# Binding an acidic surface on a 2Fe-2S ferredoxin-type domain

Carboxylates are strongly hydrated, and a binder that covers them must replace the water it displaces with suitable polar partners. This was the problem posed by an acidic site on a 2Fe-2S ferredoxin-type domain-containing protein from Pseudobdellovibrionaceae. The binder was an antibody Fv. Every structure and binding outcome described here was predicted by computation, not measured.

Target sequence: MVSSKRLQIKGFFSALEITAGDNLLDTLNANNVGIYQSCGANGSCTTCRVFILKGLENCSPRTEIEAERADERGFEDNERLACQTQVFGDIEIEIVNLEIE

Starting design: VH: QVHLVQSGSELKKPGASVKVSCKASGYTFTKYYMKWVRQAPGQGLEWMGWILPRVAYPAYAQGFTGRFVFSLDTSVDTAFLEISSLKTEDTGIYYCATNIEIRPRGRRRRYGRQNVWGRGTLVTVSS VL: QSVLTQPPSASGTPGQSVNISCSGSSSNIGSNNVYWYQQLPGTAPKLLIYRSDVRASGVPDRFSGSKSDTSASLAISGLRSEDEADYYCATTYFSDGSWLFGGGTKLTVL

Residues are numbered sequentially along each chain, not by an antibody convention. Binder residues are marked heavy-chain or light-chain, and all others belong to the target. The site combined a helical stretch bearing E64, I65, E68 and D71 with loops bearing P61, D77 and F88. Each mutant was made from and compared with the parent, meaning the best design up to that point.

## 1. Heavy-chain Y33F with light-chain Y35F+G97V

Heavy-chain Y33F with light-chain Y35F+G97V was computed to be unfavorable. In the parent, heavy-chain Y33 rested against P61, light-chain Y35 lay against E68 and hydrogen-bonded to it, and light-chain G97 grazed T63. The mutant could not be placed reliably. Removing the hydroxyl that served E68 was a plausible cause, although the three replacements were not separated.

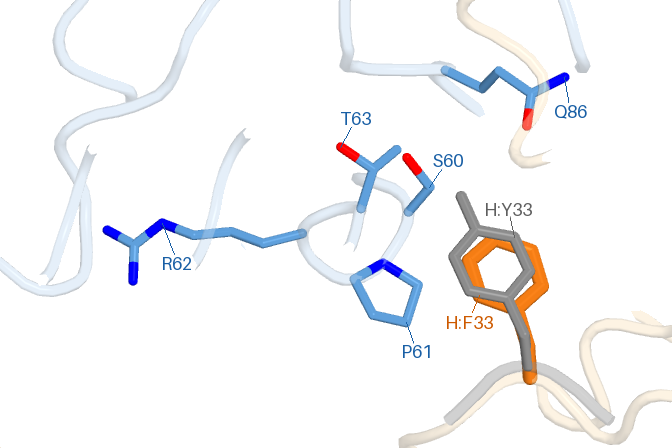
Heavy-chain Y33F near P61, R62 and T63, with the old side chain gray, the new one orange and target residues blue. Dashes in these pictures mark polar contacts in a single prediction; the text goes by what most predictions agree on, which may be fewer bonds.

## 2. Light-chain Y35N

Light-chain Y35N was predicted to be severely damaging, and no dependable complex emerged. Asparagine can donate hydrogen bonds, but it is much shorter than tyrosine and has no ring. It probably could not reproduce the original combination of bonding and packing at E68.

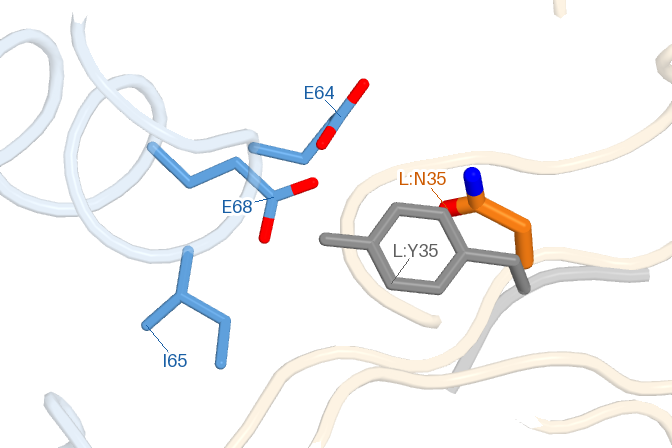
Light-chain Y35N laid onto the parent's pose, with E64, I65 and E68.

## 3. Light-chain F94I

The prediction for light-chain F94I was unfavorable. The phenylalanine in CDR-L3 had lain against the target loop at A41 and N42, whereas the mutant's binding mode was uncertain. Since isoleucine is also hydrophobic, the loss suggested that the ring's size or flat shape mattered.

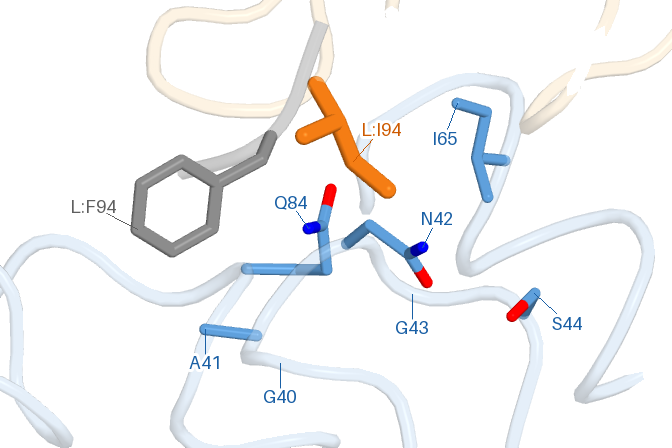
Light-chain F94I beside A41, N42, I65 and Q84.

## 4. Light-chain A56P+S95R

Light-chain A56P+S95R was predicted to be advantageous and became the parent. Light-chain S95 had only brushed N23, C83 and Q84, but the longer, cationic arginine formed a salt bridge with D26. Light-chain position 56 made no persistent contact as either residue. Elsewhere, heavy-chain Y111 gained packing against D71, and light-chain S31 lost its hydrogen bond to N42. The new charge pair was the likeliest explanation, though the proline may have contributed indirectly.

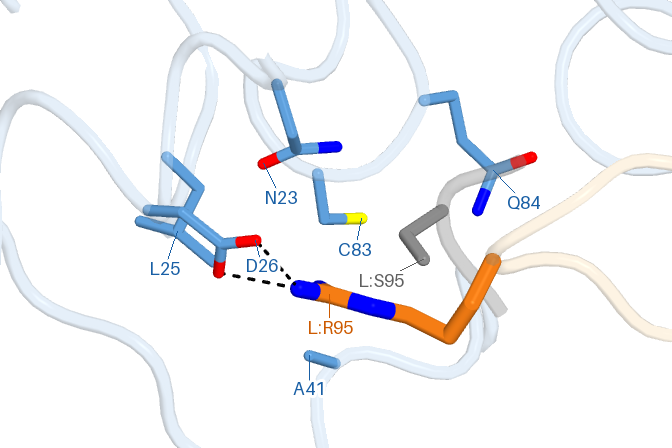
Light-chain S95R with N23, D26, C83 and Q84.

## 5. Light-chain T92V

On this parent, light-chain T92V was computed to be highly unfavorable. The threonine had packed against I65, and the mutant had no trustworthy placement. Valine is similar in shape and should suit a nonpolar neighbour, so the contacts did not explain the result.

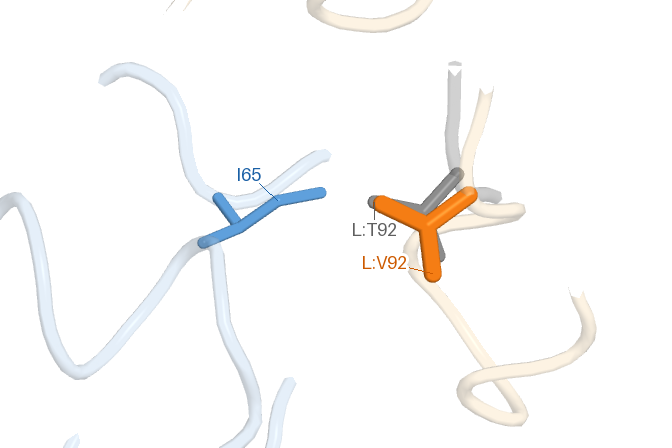
Light-chain T92V next to I65.

## 6. Light-chain W99R

A heavily damaging effect was predicted for light-chain W99R. The tryptophan had covered part of E64, and without it the complex could not be modelled with confidence. Although arginine complements glutamate in charge, a flexible cation was apparently a poor substitute for the broad, rigid indole.

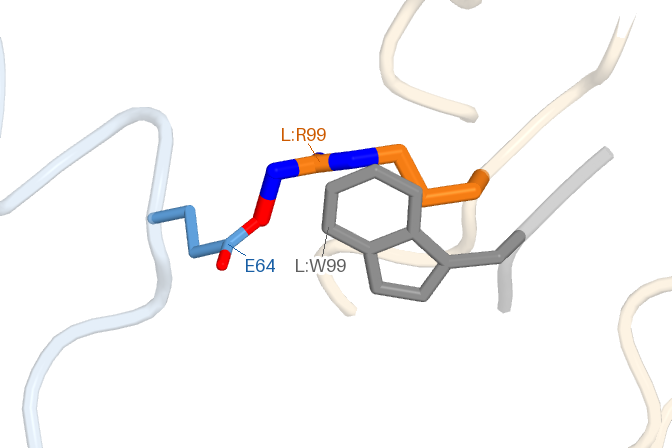
Light-chain W99R next to E64.

## 7. Light-chain R51L

Light-chain R51L was computed to be strongly unfavorable. This CDR-L2 arginine had lain along E68 and E72, forming a salt bridge with the latter. Leucine cannot pair with a carboxylate, but with no reliable structure for the mutant, lost charge could not be distinguished from poor fit.

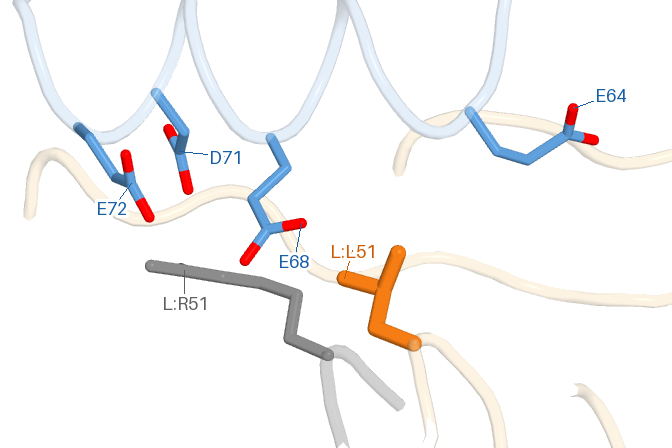
Light-chain R51L among E64, E68, D71 and E72.

## 8. Light-chain Y35N in the A56P+S95R background

Repeated on the newer parent, light-chain Y35N was again predicted to be damaging, though less severely. The asparagine gave up the tyrosine's contacts with E68 and hydrogen-bonded to E64 instead. Heavy-chain K35 lost its salt bridge to E64, heavy-chain N99 its hydrogen bond to E64, and heavy-chain R54 its bond to the E57 backbone. The shorter side chain thus seemed to unsettle a polar network spanning both chains.

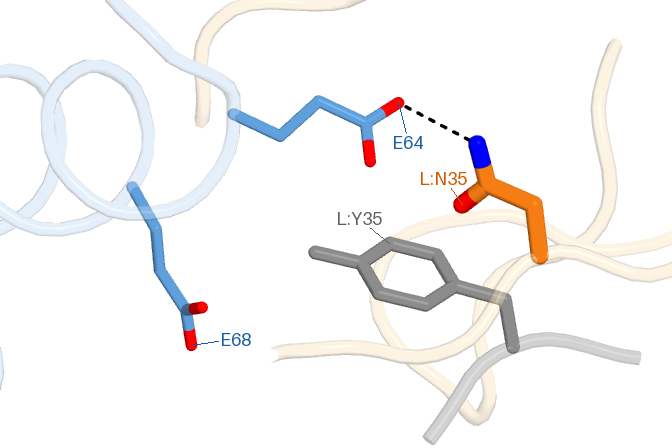
Light-chain Y35N with E64 and E68.

## 9. Heavy-chain R54N+N99D

Heavy-chain R54N+N99D was computed to be very unfavorable, leaving the binder's position unresolved. Heavy-chain R54 had contacted E57 and bonded to its backbone, while heavy-chain N99 had touched and bonded to E64. The mutant removed a cation near one glutamate and introduced an anion beside another. Either replacement could have been responsible.

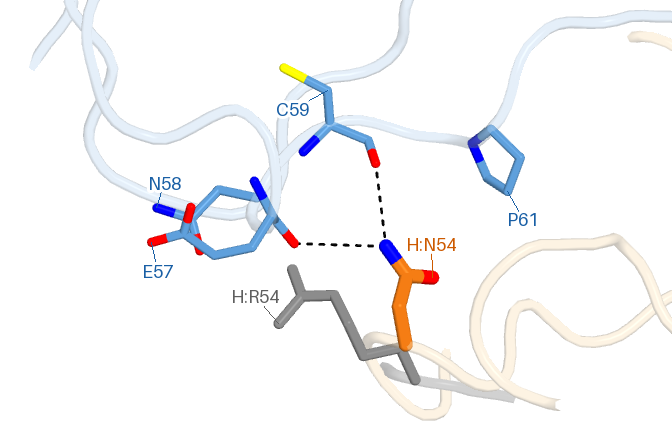
Heavy-chain R54N near E57, N58, C59 and P61.

## 10. Heavy-chain Y57T+R113K

For heavy-chain Y57T+R113K, the predicted damage was large. Heavy-chain Y57 had packed against G21 and F88, and heavy-chain R113 had touched A67 and formed a salt bridge with E64. No credible complex was obtained. Threonine offers less surface than tyrosine, and lysine keeps the charge but lacks arginine's planar array of hydrogen-bond donors, so both may have contributed.

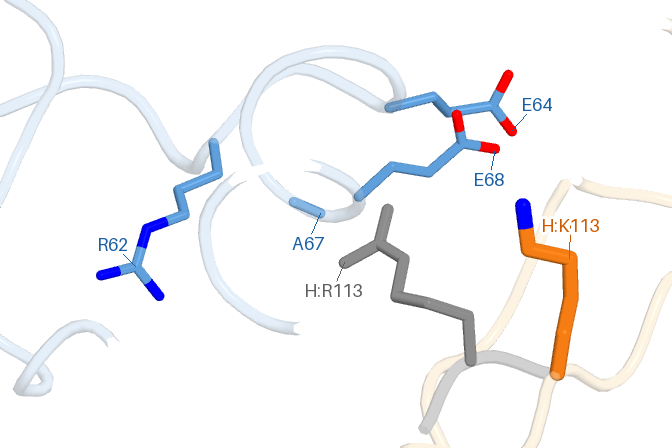
Heavy-chain R113K with R62, E64, A67 and E68.

## 11. Light-chain Y35S+Y50N+F94N

Light-chain Y35S+Y50N+F94N was computed to be markedly unfavorable and gave no dependable binding mode. Three aromatic residues became small polar ones. Light-chain Y35 had bonded to E68, which the framework residue light-chain Y50 barely reached, and light-chain F94 had contacted A41, N42, I65 and Q84. The result agreed with the earlier single replacements at light-chain positions 35 and 94, without isolating any cause.

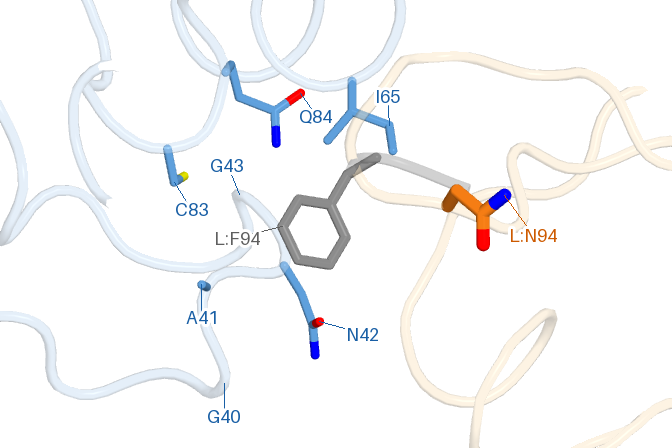
Light-chain F94N laid onto the parent's pose, with A41, N42, I65 and Q84.

## 12. Light-chain G97N

Light-chain G97N was computed to be favorable and was carried forward. The glycine had made no lasting contact in the parent, whereas asparagine settled against T63. Light-chain F94 also gained a hydrogen bond from its backbone to Q84. A modest polar side chain appeared to fill unused space and perhaps adjusted the neighbouring part of CDR-L3.

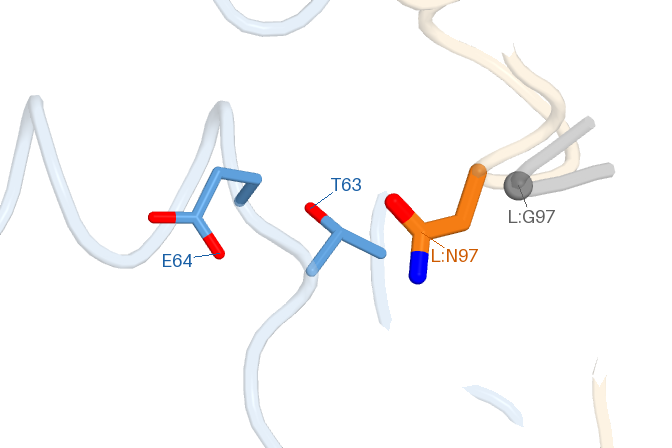
Light-chain G97N beside T63 and E64.

## 13. Heavy-chain N99S with light-chain T92V+Y93L

Heavy-chain N99S with light-chain T92V+Y93L was predicted to be advantageous, and this mutant became the parent. Heavy-chain S99 hydrogen-bonded to E64, which the asparagine in that parent had only touched. Light-chain V92 kept the contact with I65 and added E64, while light-chain L93, like the tyrosine, only skimmed I65. Light-chain N97 gained a hydrogen bond to the E64 backbone, and light-chain F94 lost its bond to Q84.

Better engagement of E64 may have underlain the gain, but no single replacement could be credited. Light-chain T92V had been highly unfavorable alone on an earlier parent, so its effect seemed to depend on its surroundings.

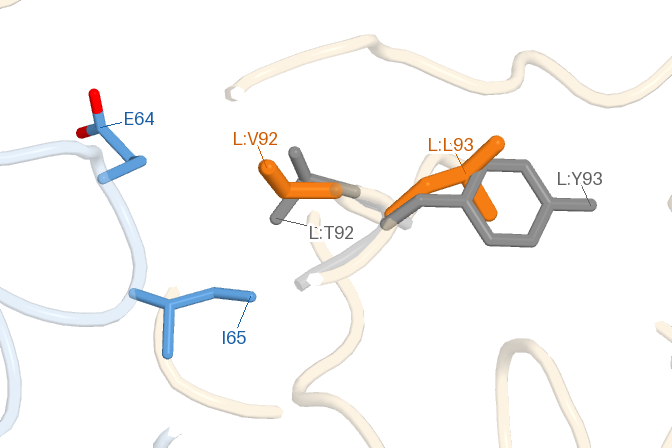
Light-chain T92V and Y93L with E64 and I65.

## 14. Light-chain R51V

Light-chain R51V was predicted to be tolerated, with essentially no change, and the parent was retained. Valine still touched E68 but lost the arginine's salt bridges to D71 and E72. Light-chain Y35 also stopped packing against E64 and E68. The charge was therefore dispensable in this model, and the earlier damage from leucine may have reflected its shape or the different parent.

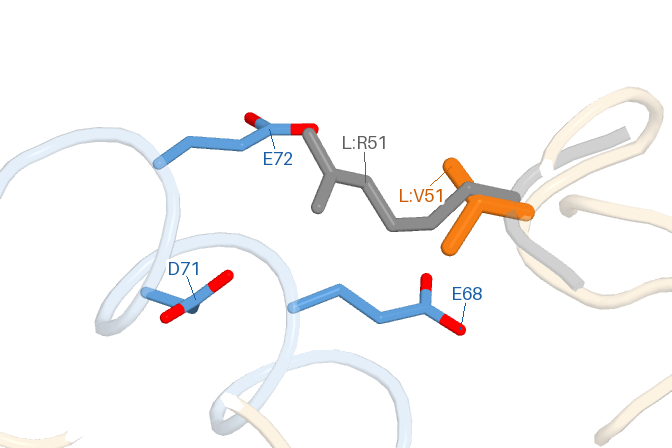
Light-chain R51V with E68, D71 and E72.

## 15. Heavy-chain R109T with light-chain N97H

The combination of heavy-chain R109T and light-chain N97H was computed to be unfavorable. Threonine lost the arginine's packing and salt bridge with E76. Histidine preserved the T63 contact and the bond to the E64 backbone, and added packing against E64. Heavy-chain K35 gained a salt bridge to E64 and light-chain F94 a contact with A41, while light-chain Y35 lost its E64 contact. The missing E76 pair was the simplest explanation, although the histidine could not be excluded.

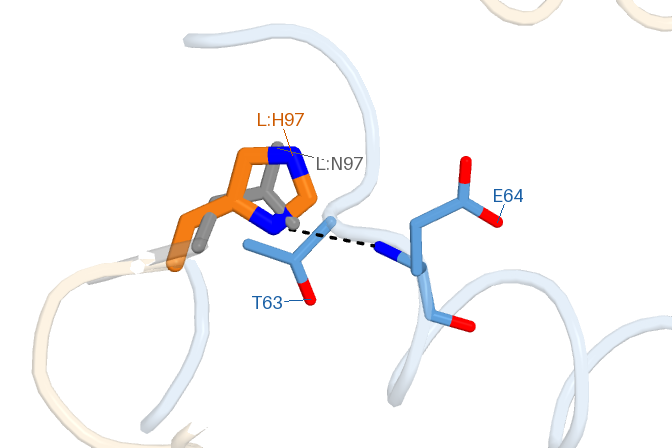
Light-chain N97H beside T63 and E64.

## 16. Heavy-chain Y111S

Heavy-chain Y111S was computed to be about neutral and was not adopted. The tyrosine had hydrogen-bonded to D77 and, through its backbone, to D71. Serine only grazed D71, and heavy-chain R110 lost its bond to the D71 backbone. These bonds apparently added little, perhaps because nearby CDR-H3 arginines served the same carboxylates.

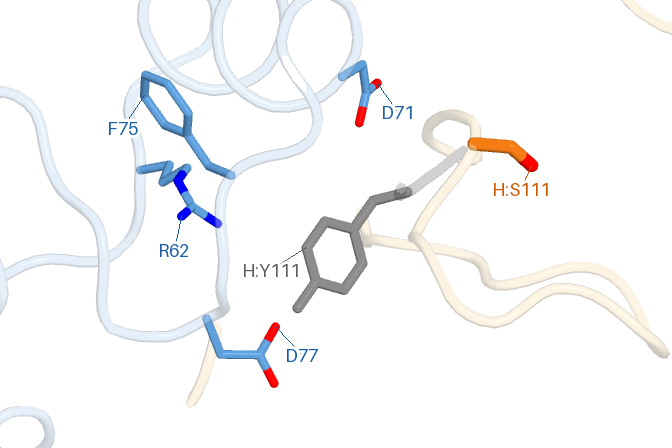
Heavy-chain Y111S with R62, D71, F75 and D77.

## What the predictions favor at this site

The best design was mutant 13, which carried heavy-chain N99S and light-chain A56P+T92V+Y93L+S95R+G97N. It was predicted to be far more favorable than the starting design, although its modelled interface was only moderately confident.

Final design: VH: QVHLVQSGSELKKPGASVKVSCKASGYTFTKYYMKWVRQAPGQGLEWMGWILPRVAYPAYAQGFTGRFVFSLDTSVDTAFLEISSLKTEDTGIYYCATSIEIRPRGRRRRYGRQNVWGRGTLVTVSS VL: QSVLTQPPSASGTPGQSVNISCSGSSSNIGSNNVYWYQQLPGTAPKLLIYRSDVRPSGVPDRFSGSKSDTSASLAISGLRSEDEADYYCATVLFRDNSWLFGGGTKLTVL

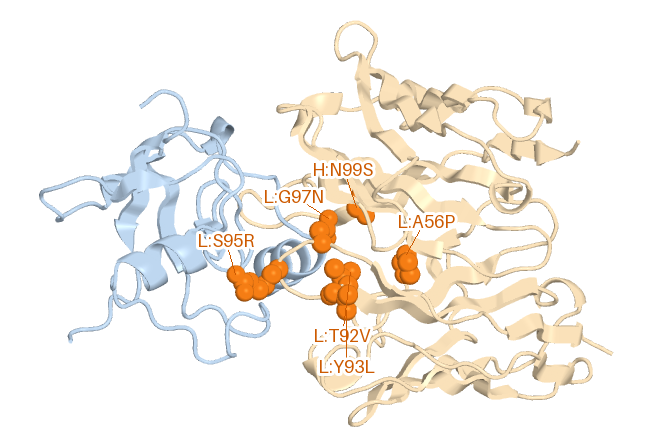
The final complex, with the target pale blue, the binder pale orange and side chains that differ from the start as orange spheres.

The predictions favored surrounding E64 and E68 with both hydrogen-bond donors and packing surface. Single replacements supported tyrosine at light-chain 35, tryptophan at light-chain 99, phenylalanine at light-chain 94 and asparagine over glycine at light-chain 97, although light-chain F94 had no steady contact in the final model. Heavy-chain S99 and R113 supplied further partners for E64, and light-chain V92 covered I65. Heavy-chain Y33, L52, V55 and Y57 provided aromatic and aliphatic cover for P61 and F88.

Around this core, the models favored arginines that reached carboxylates, notably light-chain R95 at D26 and heavy-chain R109 at E76, though neither was tested alone. Some polar contacts mattered less, since light-chain R51V and heavy-chain Y111S changed little. The replacements to avoid were those that shrank the light-chain aromatic residues, traded light-chain W99 for a charge or, on less direct evidence, placed an acid beside E64. Light-chain positions 51 and 92 gave mixed results, so replacements there need to be judged in the design that will carry them.